# Designing a minibinder against a Roadblock/LAMTOR2 domain

The surface in question is a helical face and the neighboring strand edge of a Roadblock/LAMTOR2 domain-containing protein from Parachela. A 66-residue minibinder covers it. Every structure and binding verdict here comes from computation, and none has been measured.

Target sequence: MAEELKRSIQEVMKATPGVRGVVIGDRDGVPILRVHDETVPETAFRPGFLSSVGFATDQASKLGHGKARHIISIHERHQMIHFQMDPLILTVIADADANTGILLSLDKELSDVMEAVRIAVQ

Starting binder: SEEQDEEDLAGVSPETRRRLIEFRDGLAERLKKRLGIKYDISVRIRIISPNEFDLIINYKVIKELQ

Predicted complex (target, then binder):
Amino acid sequence: MAEELKRSIQEVMKATPGVRGVVIGDRDGVPILRVHDETVPETAFRPGFLSSVGFATDQASKLGHGKARHIISIHERHQMIHFQMDPLILTVIADADANTGILLSLDKELSDVMEAVRIAVQ
Amino acid sequence: SEEQDEEDLAGVSPETRRRLIEFRDGLAERLKKRLGIKYDISVRIRIISPNEFDLIINYKVIKELQ
């Protein structure tokens, strides 16, 4: 099952220019599943970094203006799109010059994978 | 900038705009504390609709700023 899910992720990555990694973690920032090449920095997998995204999402929910649809983390050499898919966080890591608009649709492309992971961690 | 804030926060009341700016700046400081001071962190909030927004977090390496 984990190998099958990783293959599904790899196919989406192959079809999406500039994507270098996908990390699925829980609300505490613990990685559950990850597929990536060697260009992705180690910080993308650190529970401290992933938990800070969860913290930011939680703080943003208190604004009274609905919810954060996307959290976009911009770094010098890469960008990351974080999707809040409770109780999970989907993080897509891509080249800094990748088309952000295309990346913002990847939660839909990975919805079946995310559902399978959600069930497995219940 | 003021021009970017007007575009990012378009369509919200002055009270809501003030609240969003305070949150944006406070979040940047809290993230710096959680992640350590090697990065300068800035945050943007971009309104998408009455019920949705994007949160954009920019991480810059401090030694490049010196």
């Amino acid at each position: 099952m984990a190998e099958e899910l990783k293959r599904s992720i790899q196919e989406v990555m192959k079809a999406t220019p500039g994507v270098r990694g996908v990390v699925i973690g829980d609300r505490d920032g613990v990685p559950i599943l990850r597929v990536h090449d060697e260009t992705v920095p180690e910080t993308a997998f650190r529970p401290g970094f992933l938990s800070s995204v969860g913290f930011a999402t939680d703080q943003a929910s208190k604004l009274g203006h609905g919810k954060a649809r996307h959290i976009i983390s911009i770094h010098e050499r890469h960008q990351m799109i974080h999707f809040q898919m409770d109780p999970l966080i989907l993080t897509v890591i891509a080249d800094a010059d990748a088309n952000t608009g295309i990346l913002l649709s990847l939660d839909k492309e990975l919805s079946d994978v995310m559902e399978a992971v959600r069930i497995a961690v219940q | 900038s003021e021009e970017q804030d007007e575009e990012d926060l378009a369509g919200v009341s002055p009270e809501t705009r003030r609240r969003l700016i305070e949150f944006r700046d406070g979040l940047a400081e809290r993230l710096k504390k959680r992640l350590g001071i090697k990065y300068d962190i800035s945050v943007r909030i971009r309104i998408i609709s009455p019920n949705e927004f994007d949160l954009i977090i920019n991480y810059k390496v401090i030694k490049e700023l010196q």

The binder lays its second helix across the target's Phe55, Ala56 and Leu63, and pairs its second strand with the target's His70 to Ile74. Each trial alters the template, meaning the best design so far, and is compared with it. Residues belong to the binder unless marked as the target's.

## Trial 1: tyrosine in place of Phe23, serine in place of Glu52, glutamate in place of Asp54, leucine in place of Ile56

Can you tell whether these replacements leave predicted binding better or worse?

Result: Far worse. Tyr23 keeps the helix contacts and adds a hydrogen bond to the backbone of target Ala56, and Leu56 packs much as isoleucine does. But Ser52 gives up the salt bridge to target Arg69, and Glu54 loses the hydrogen bond to target His70. These polar losses may outweigh the gain.

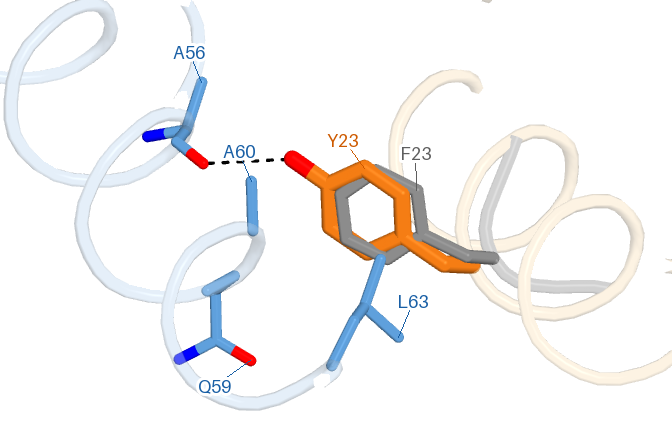
Tyrosine in place of Phe23 beside target Ala56, Gln59, Ala60 and Leu63, with the old side chain gray, the new one orange and the target blue. Here and below, any dashes link polar atoms that lie close in one sampled model; only those that persist from model to model count as bonds in the text.

## Trial 2: glutamate in place of Lys38, valine in place of Ile48

Will the modelled grip on the target loosen?

Result: Yes, it loosens. Glu38 removes a like-charge approach to target Arg46 but finds no steady partner. Val48 packs against target Arg69, which isoleucine only grazes, while Ile56 loses target Ile74. The contacts do not clearly explain the decline.

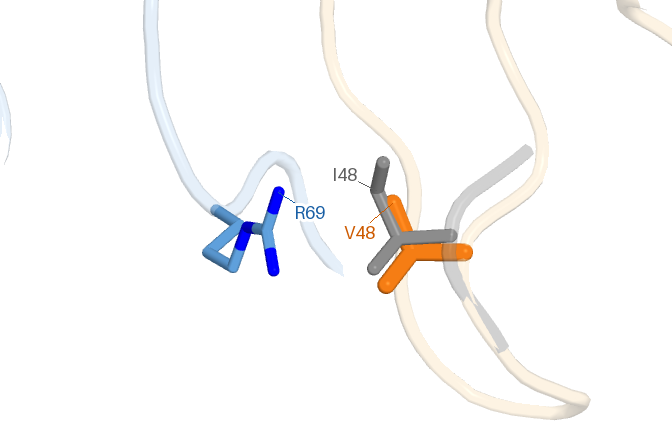
Valine in place of Ile48, near target Arg69.

## Trial 3: glutamine in place of Phe23, asparagine in place of Arg30, tyrosine in place of Phe53, proline in place of Ile56

True or false: is this a weaker binder in the prediction?

Result: True, far weaker, with no reliable docking. In the template, Phe23 and Phe53 both cover target Ala60 and Leu63, and Arg30 reaches target Gln59. Added polarity on that patch could hurt, as could proline, which fits strands poorly.

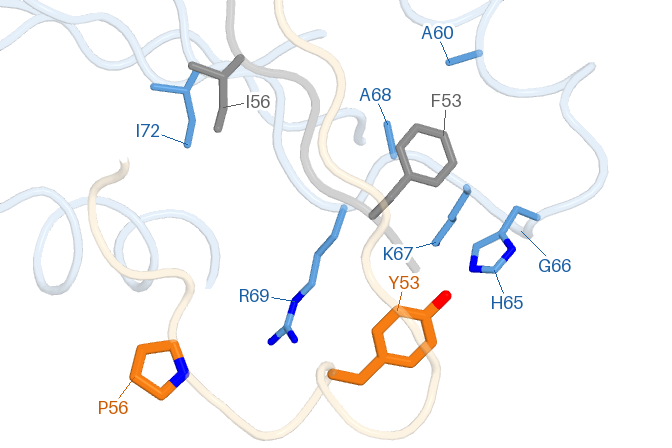
Tyrosine in place of Phe53 and proline in place of Ile56, overlaid on the template's pose near target Ala60, His65 and Ile72.

## Trial 4: phenylalanine in place of both Leu55 and Ile56

What do these rings do to predicted binding?

Result: They weaken it. Phe55 keeps the strand pairing and additionally reaches target Ala60, but Phe56 loses target Ile74, and Phe53 loses target His65. The extra bulk may unsettle the fit, despite a new salt bridge from Asp54 to target Arg69.

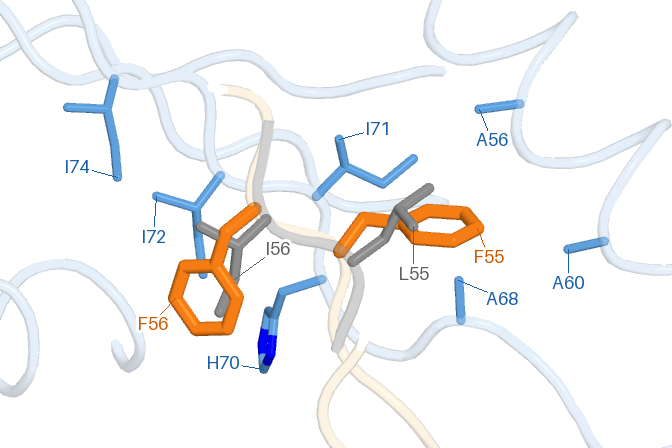
Phenylalanine in place of Leu55 and Ile56, beside target Ala56, Ala60, Ile71, Ile72 and Ile74.

## Trial 5: glutamate in place of Ile45, tryptophan in place of Glu52

Does the computed binding come out better or worse?

Result: Much worse, and the binder's placement becomes uncertain. Tryptophan cannot form the salt bridge to target Arg69. Ile45, in the first strand, only brushes target Leu63, so a charge there might instead disturb the binder's own core.

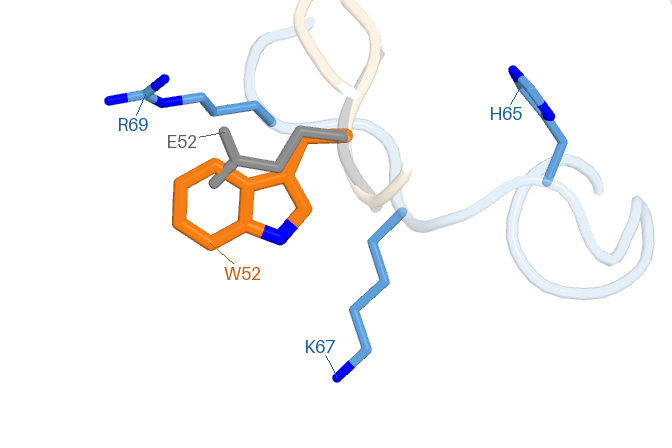
Tryptophan in place of Glu52, near target His65, Lys67 and Arg69.

## Trial 6: asparagine in place of Val12, phenylalanine in place of Pro50, alanine in place of both Leu55 and Tyr59

Should we expect the target to be held less tightly?

Result: Yes, far less tightly, and no convincing complex emerges. Leu55 normally rests on target Ala56 and Ile71, and Tyr59 on target Phe49 and His75. Alanines would leave gaps at both sites, though the two loop replacements may contribute.

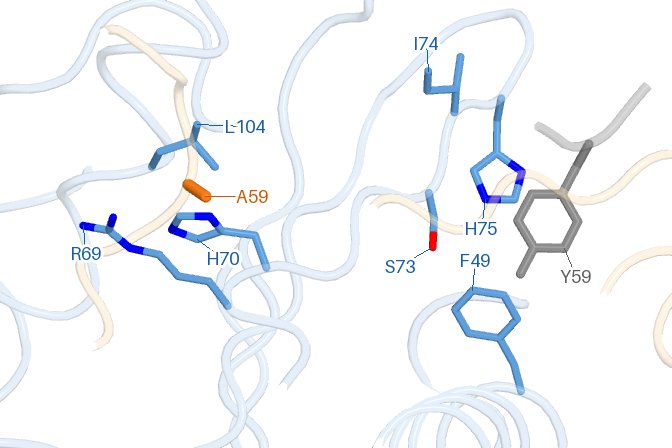
Alanine in place of Tyr59, overlaid on the template's pose near target Phe49, Ser73 and His75.

## Trial 7: glutamine in place of Leu35, tryptophan in place of Asp54, threonine in place of Ile56, phenylalanine in place of Ile57

True or false: does predicted binding weaken?

Result: True, severely, leaving no trustworthy pose. Polar residues replace nonpolar ones that lie against target Phe49, Ile72 and Ile74, while large rings enter the pairing strand and displace Asp54, the partner of target His70. Any of these could be responsible.

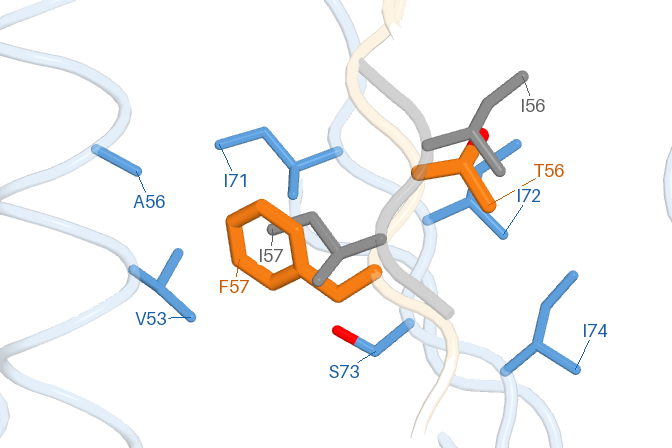
Phenylalanine in place of Ile57 and threonine in place of Ile56, near target Ile71 through Ile74.

## Trial 8: lysine in place of Glu64

What does this charge reversal do to modelled binding?

Result: Nothing notable. Neither side chain makes lasting contact with the target from this loop, which probably explains the indifference. The template stays.

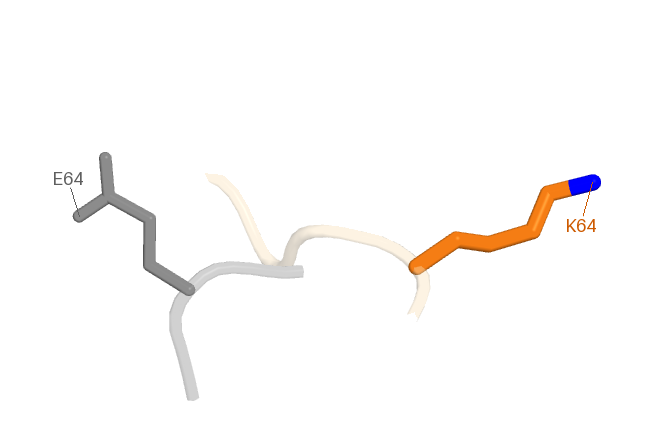
Lysine in place of Glu64, with the old binder overlaid on the new pose and no target residue close enough to draw.

## Trial 9: alanine in place of Leu27, isoleucine in place of Pro50

Better or worse: how does predicted binding compare?

Result: Worse. Ala27 no longer reaches target Phe55 and Ala56, and Ile50 loses the backbone hydrogen bond to target His65. Phe53 also slips off target Leu63 and His65, suggesting a wider loosening.

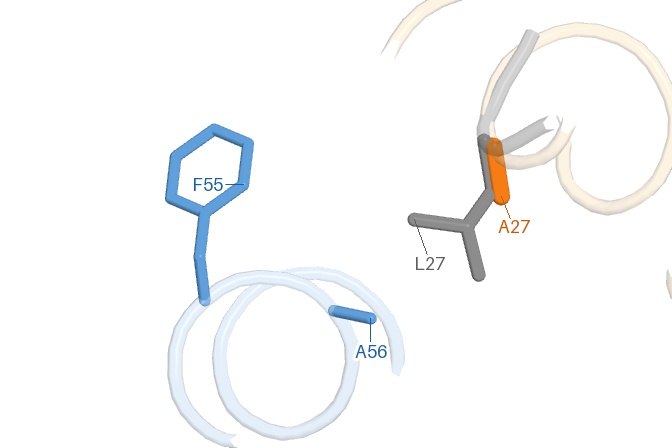
Alanine in place of Leu27, opposite target Phe55 and Ala56.

## Trial 10: glycine in place of Pro50, aspartate in place of Glu52, tyrosine in place of Leu55, leucine in place of Ile57

Will the target be bound less tightly in the model?

Result: Yes, much less, with no dependable binding position. Glycine may slacken the turn beside target His65, aspartate shortens the reach toward target Arg69, and tyrosine may crowd target Ala56 and Ile71. Leucine also favors strands less than isoleucine does.

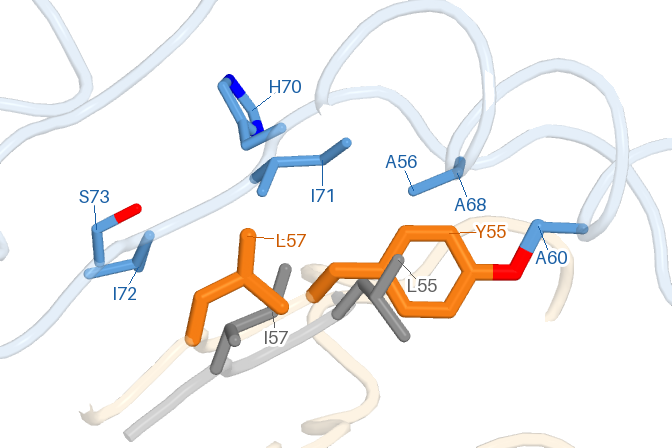
Tyrosine in place of Leu55 and leucine in place of Ile57, near target Ala56, Ile71 and Ile72.

## Trial 11: leucine in place of Ile48

True or false: is weaker binding predicted?

Result: False, it strengthens, and this design becomes the template. Leu48, in the first strand, packs on target Arg69, although Arg30 loses its hydrogen bond to target Gln59. Valine also makes that packing contact in trial 2, so leucine's particular shape may matter, or Glu38 may mask a benefit there.

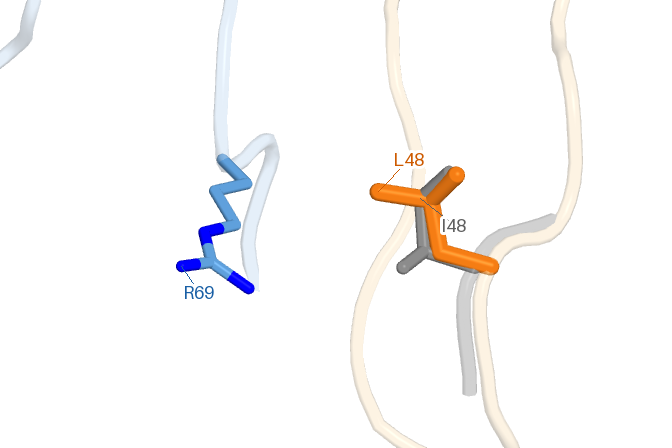
Leucine in place of Ile48, beside target Arg69.

## Trial 12: valine in place of Ile41, threonine in place of Asn58

What happens to the computed binding?

Result: It strengthens, and both replacements are carried forward. Position 41 stays off the interface, and Thr58 packs on target Ile74 as asparagine does. The contacts offer no explanation, though threonine's branched side chain may steady the pairing strand.

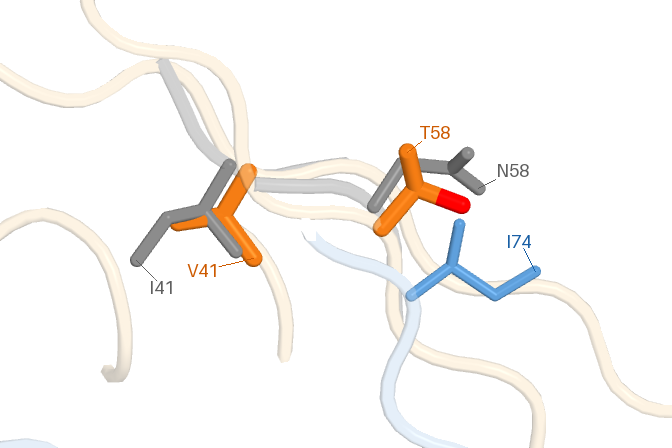
Threonine in place of Asn58 and valine in place of Ile41, with target Ile74.

## Trial 13: threonine in place of Asn51

Is predicted binding left better or worse?

Result: Neither, it looks about equal, and the template stays. This loop position bonds to target Lys67 through its backbone, which threonine preserves. Arg30 regains its hydrogen bond to target Gln59 without evident benefit.

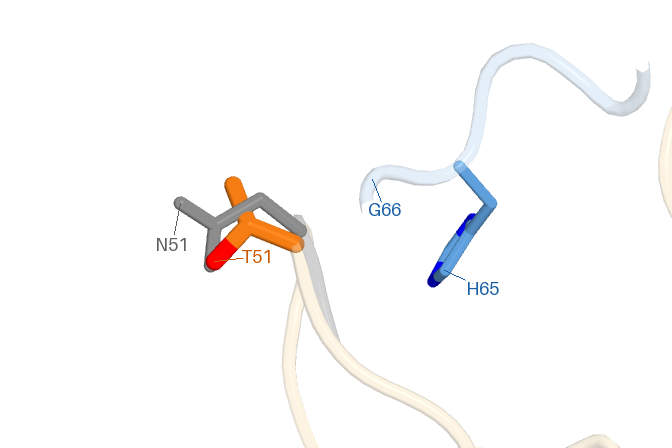
Threonine in place of Asn51, near target His65 and Gly66.

## Trial 14: phenylalanine in place of Arg19, glutamate in place of Phe53, serine in place of Asp54, methionine in place of Thr58

Is a looser hold on the target expected?

Result: Yes, far looser, and the docking is unreliable. Glu53 puts a charge where a ring covers target Ala60, Leu63 and Ala68, a likely cost. The side chains that hydrogen-bond to target His70 and the backbone of target Leu63, Asp54 and Arg19, are gone too.

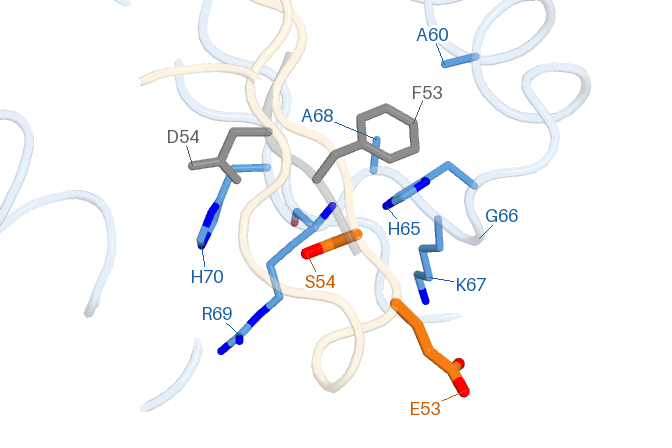
Glutamate in place of Phe53 and serine in place of Asp54, overlaid on the template's pose near target Ala60, Ala68 and His70.

## Trial 15: lysine in place of both Arg30 and Arg34, phenylalanine in place of Asn51, leucine in place of Glu52

True or false: does the modelled binding weaken?

Result: True, greatly. Both lysines still lie on target Phe55, but Lys34 lacks arginine's hydrogen bond to target Ser51. Leu52 touches target Arg69 without a salt bridge, and Pro50 loses its bond to target His65. These polar losses plausibly add up.

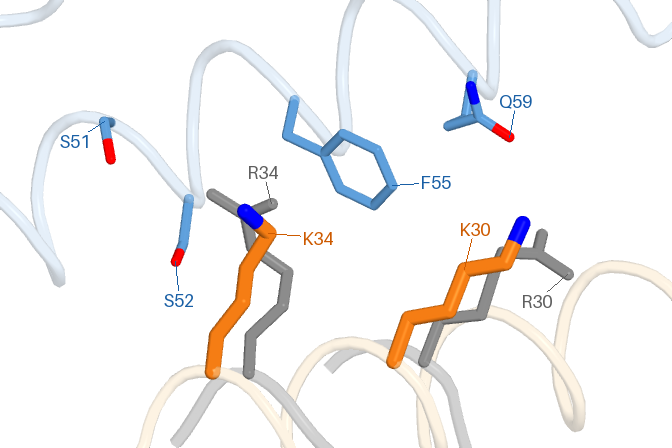
Lysine in place of Arg34 and Arg30, beside target Ser51, Ser52, Phe55 and Gln59.

## Trial 16: threonine in place of both Val12 and Asn51, lysine in place of Arg30, aspartate in place of Ile37

What does this set do to predicted binding?

Result: It holds steady, and the template is unchanged. Positions 12 and 37 have little or no target contact, and Thr51 keeps its backbone bond. Lys30 stays on target Phe55 and adds a hydrogen bond to target Gln59, so it seems an adequate substitute.

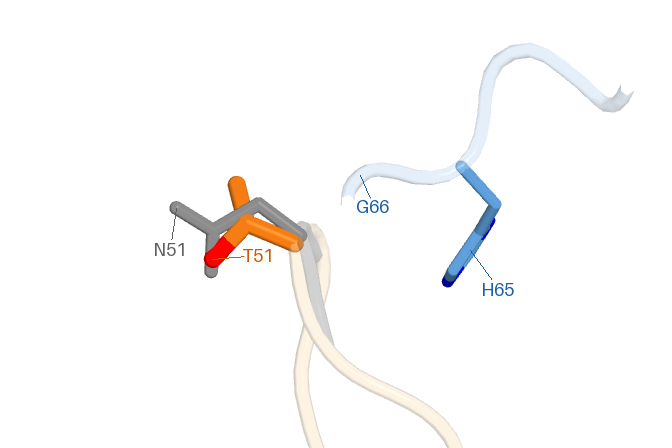
Threonine in place of Asn51, with target His65 and Gly66.

## Trial 17: alanine in place of Arg34

Would you call the predicted binding better or worse?

Result: Far worse, as this replacement alone leaves no credible pose. In the template, Arg34 lies across target Phe55 and hydrogen-bonds to target Ser51. Alanine is too short for either, suggesting that the arginine anchors this end of the helix.

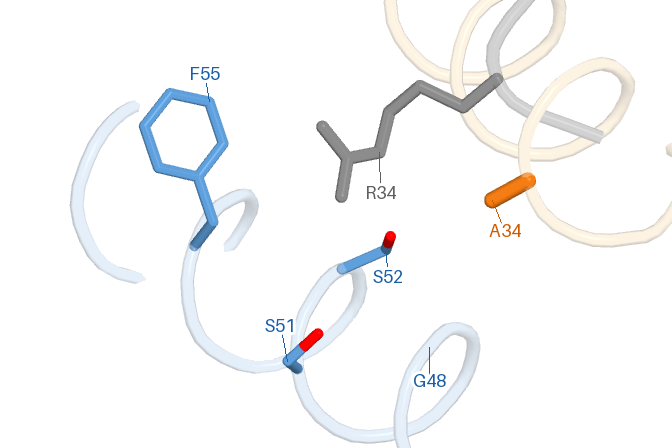
Alanine in place of Arg34, near target Ser51, Ser52 and Phe55.

## Trial 18: lysine in place of both Arg30 and Glu64, valine in place of Lys33, proline in place of Val61

Will the computed hold on the target be less tight?

Result: No, it is tighter, and all four replacements are kept. Pro61, at the strand's end, newly packs on target Glu76, Lys30 hydrogen-bonds to target Gln59, and Lys38 no longer sits near target Arg46. Val33 and Lys64 make no steady target contact. Both new lysines appear in earlier neutral trials, which hints at Pro61 or Val33, but neither is tested alone.

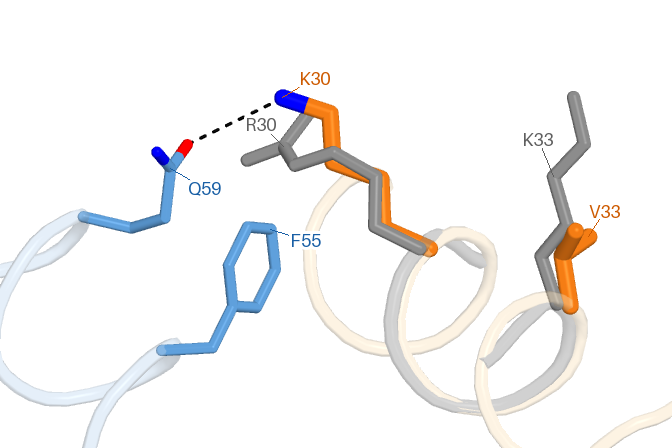
Lysine in place of Arg30 and valine in place of Lys33, with target Phe55 and Gln59.

## What this target wants from a binder

The best design comes from trial 18 and carries Lys30, Val33, Val41, Leu48, Thr58, Pro61 and Lys64. Its interface is confidently modelled, and it is predicted to bind far better than the start.

Final binder: SEEQDEEDLAGVSPETRRRLIEFRDGLAEKLKVRLGIKYDVSVRIRILSPNEFDLIITYKPIKKLQ

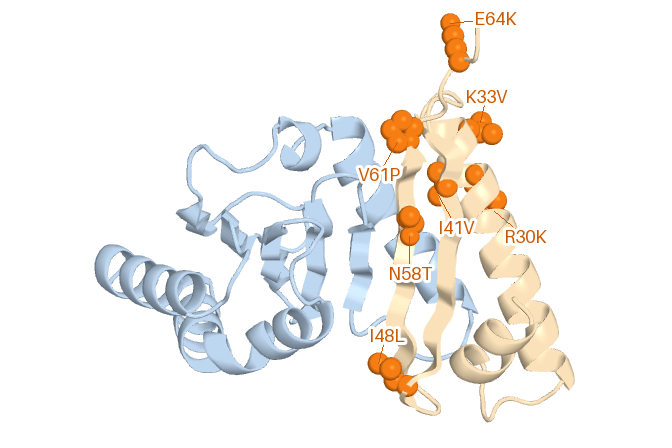
The final complex, with the target pale blue, the binder pale orange and side chains that differ from the start as orange spheres.

On the target's helical face, the predictions favor nonpolar cover from Leu20, Phe23, Leu27, Leu31 and Leu35, joined by Phe53, Leu55 and Tyr59 from the strand. Beside target Phe55 they favor arginine at position 34, while position 30 accepts arginine or lysine.

Along the target's edge, they favor unbroken backbone pairing, with branched side chains at positions 56 to 58. Glu52 and Leu48 meet target Arg69, and Asp54 hydrogen-bonds to target His70. Positions 51 and 64 tolerate the single replacements tried.

The predictions argue most directly against trimming Arg34 to alanine. Designs also fare poorly when they lose Glu52 or Pro50, shrink or polarize the nonpolar contacts, or add bulky rings to the pairing strand, although those lessons rest on combined replacements.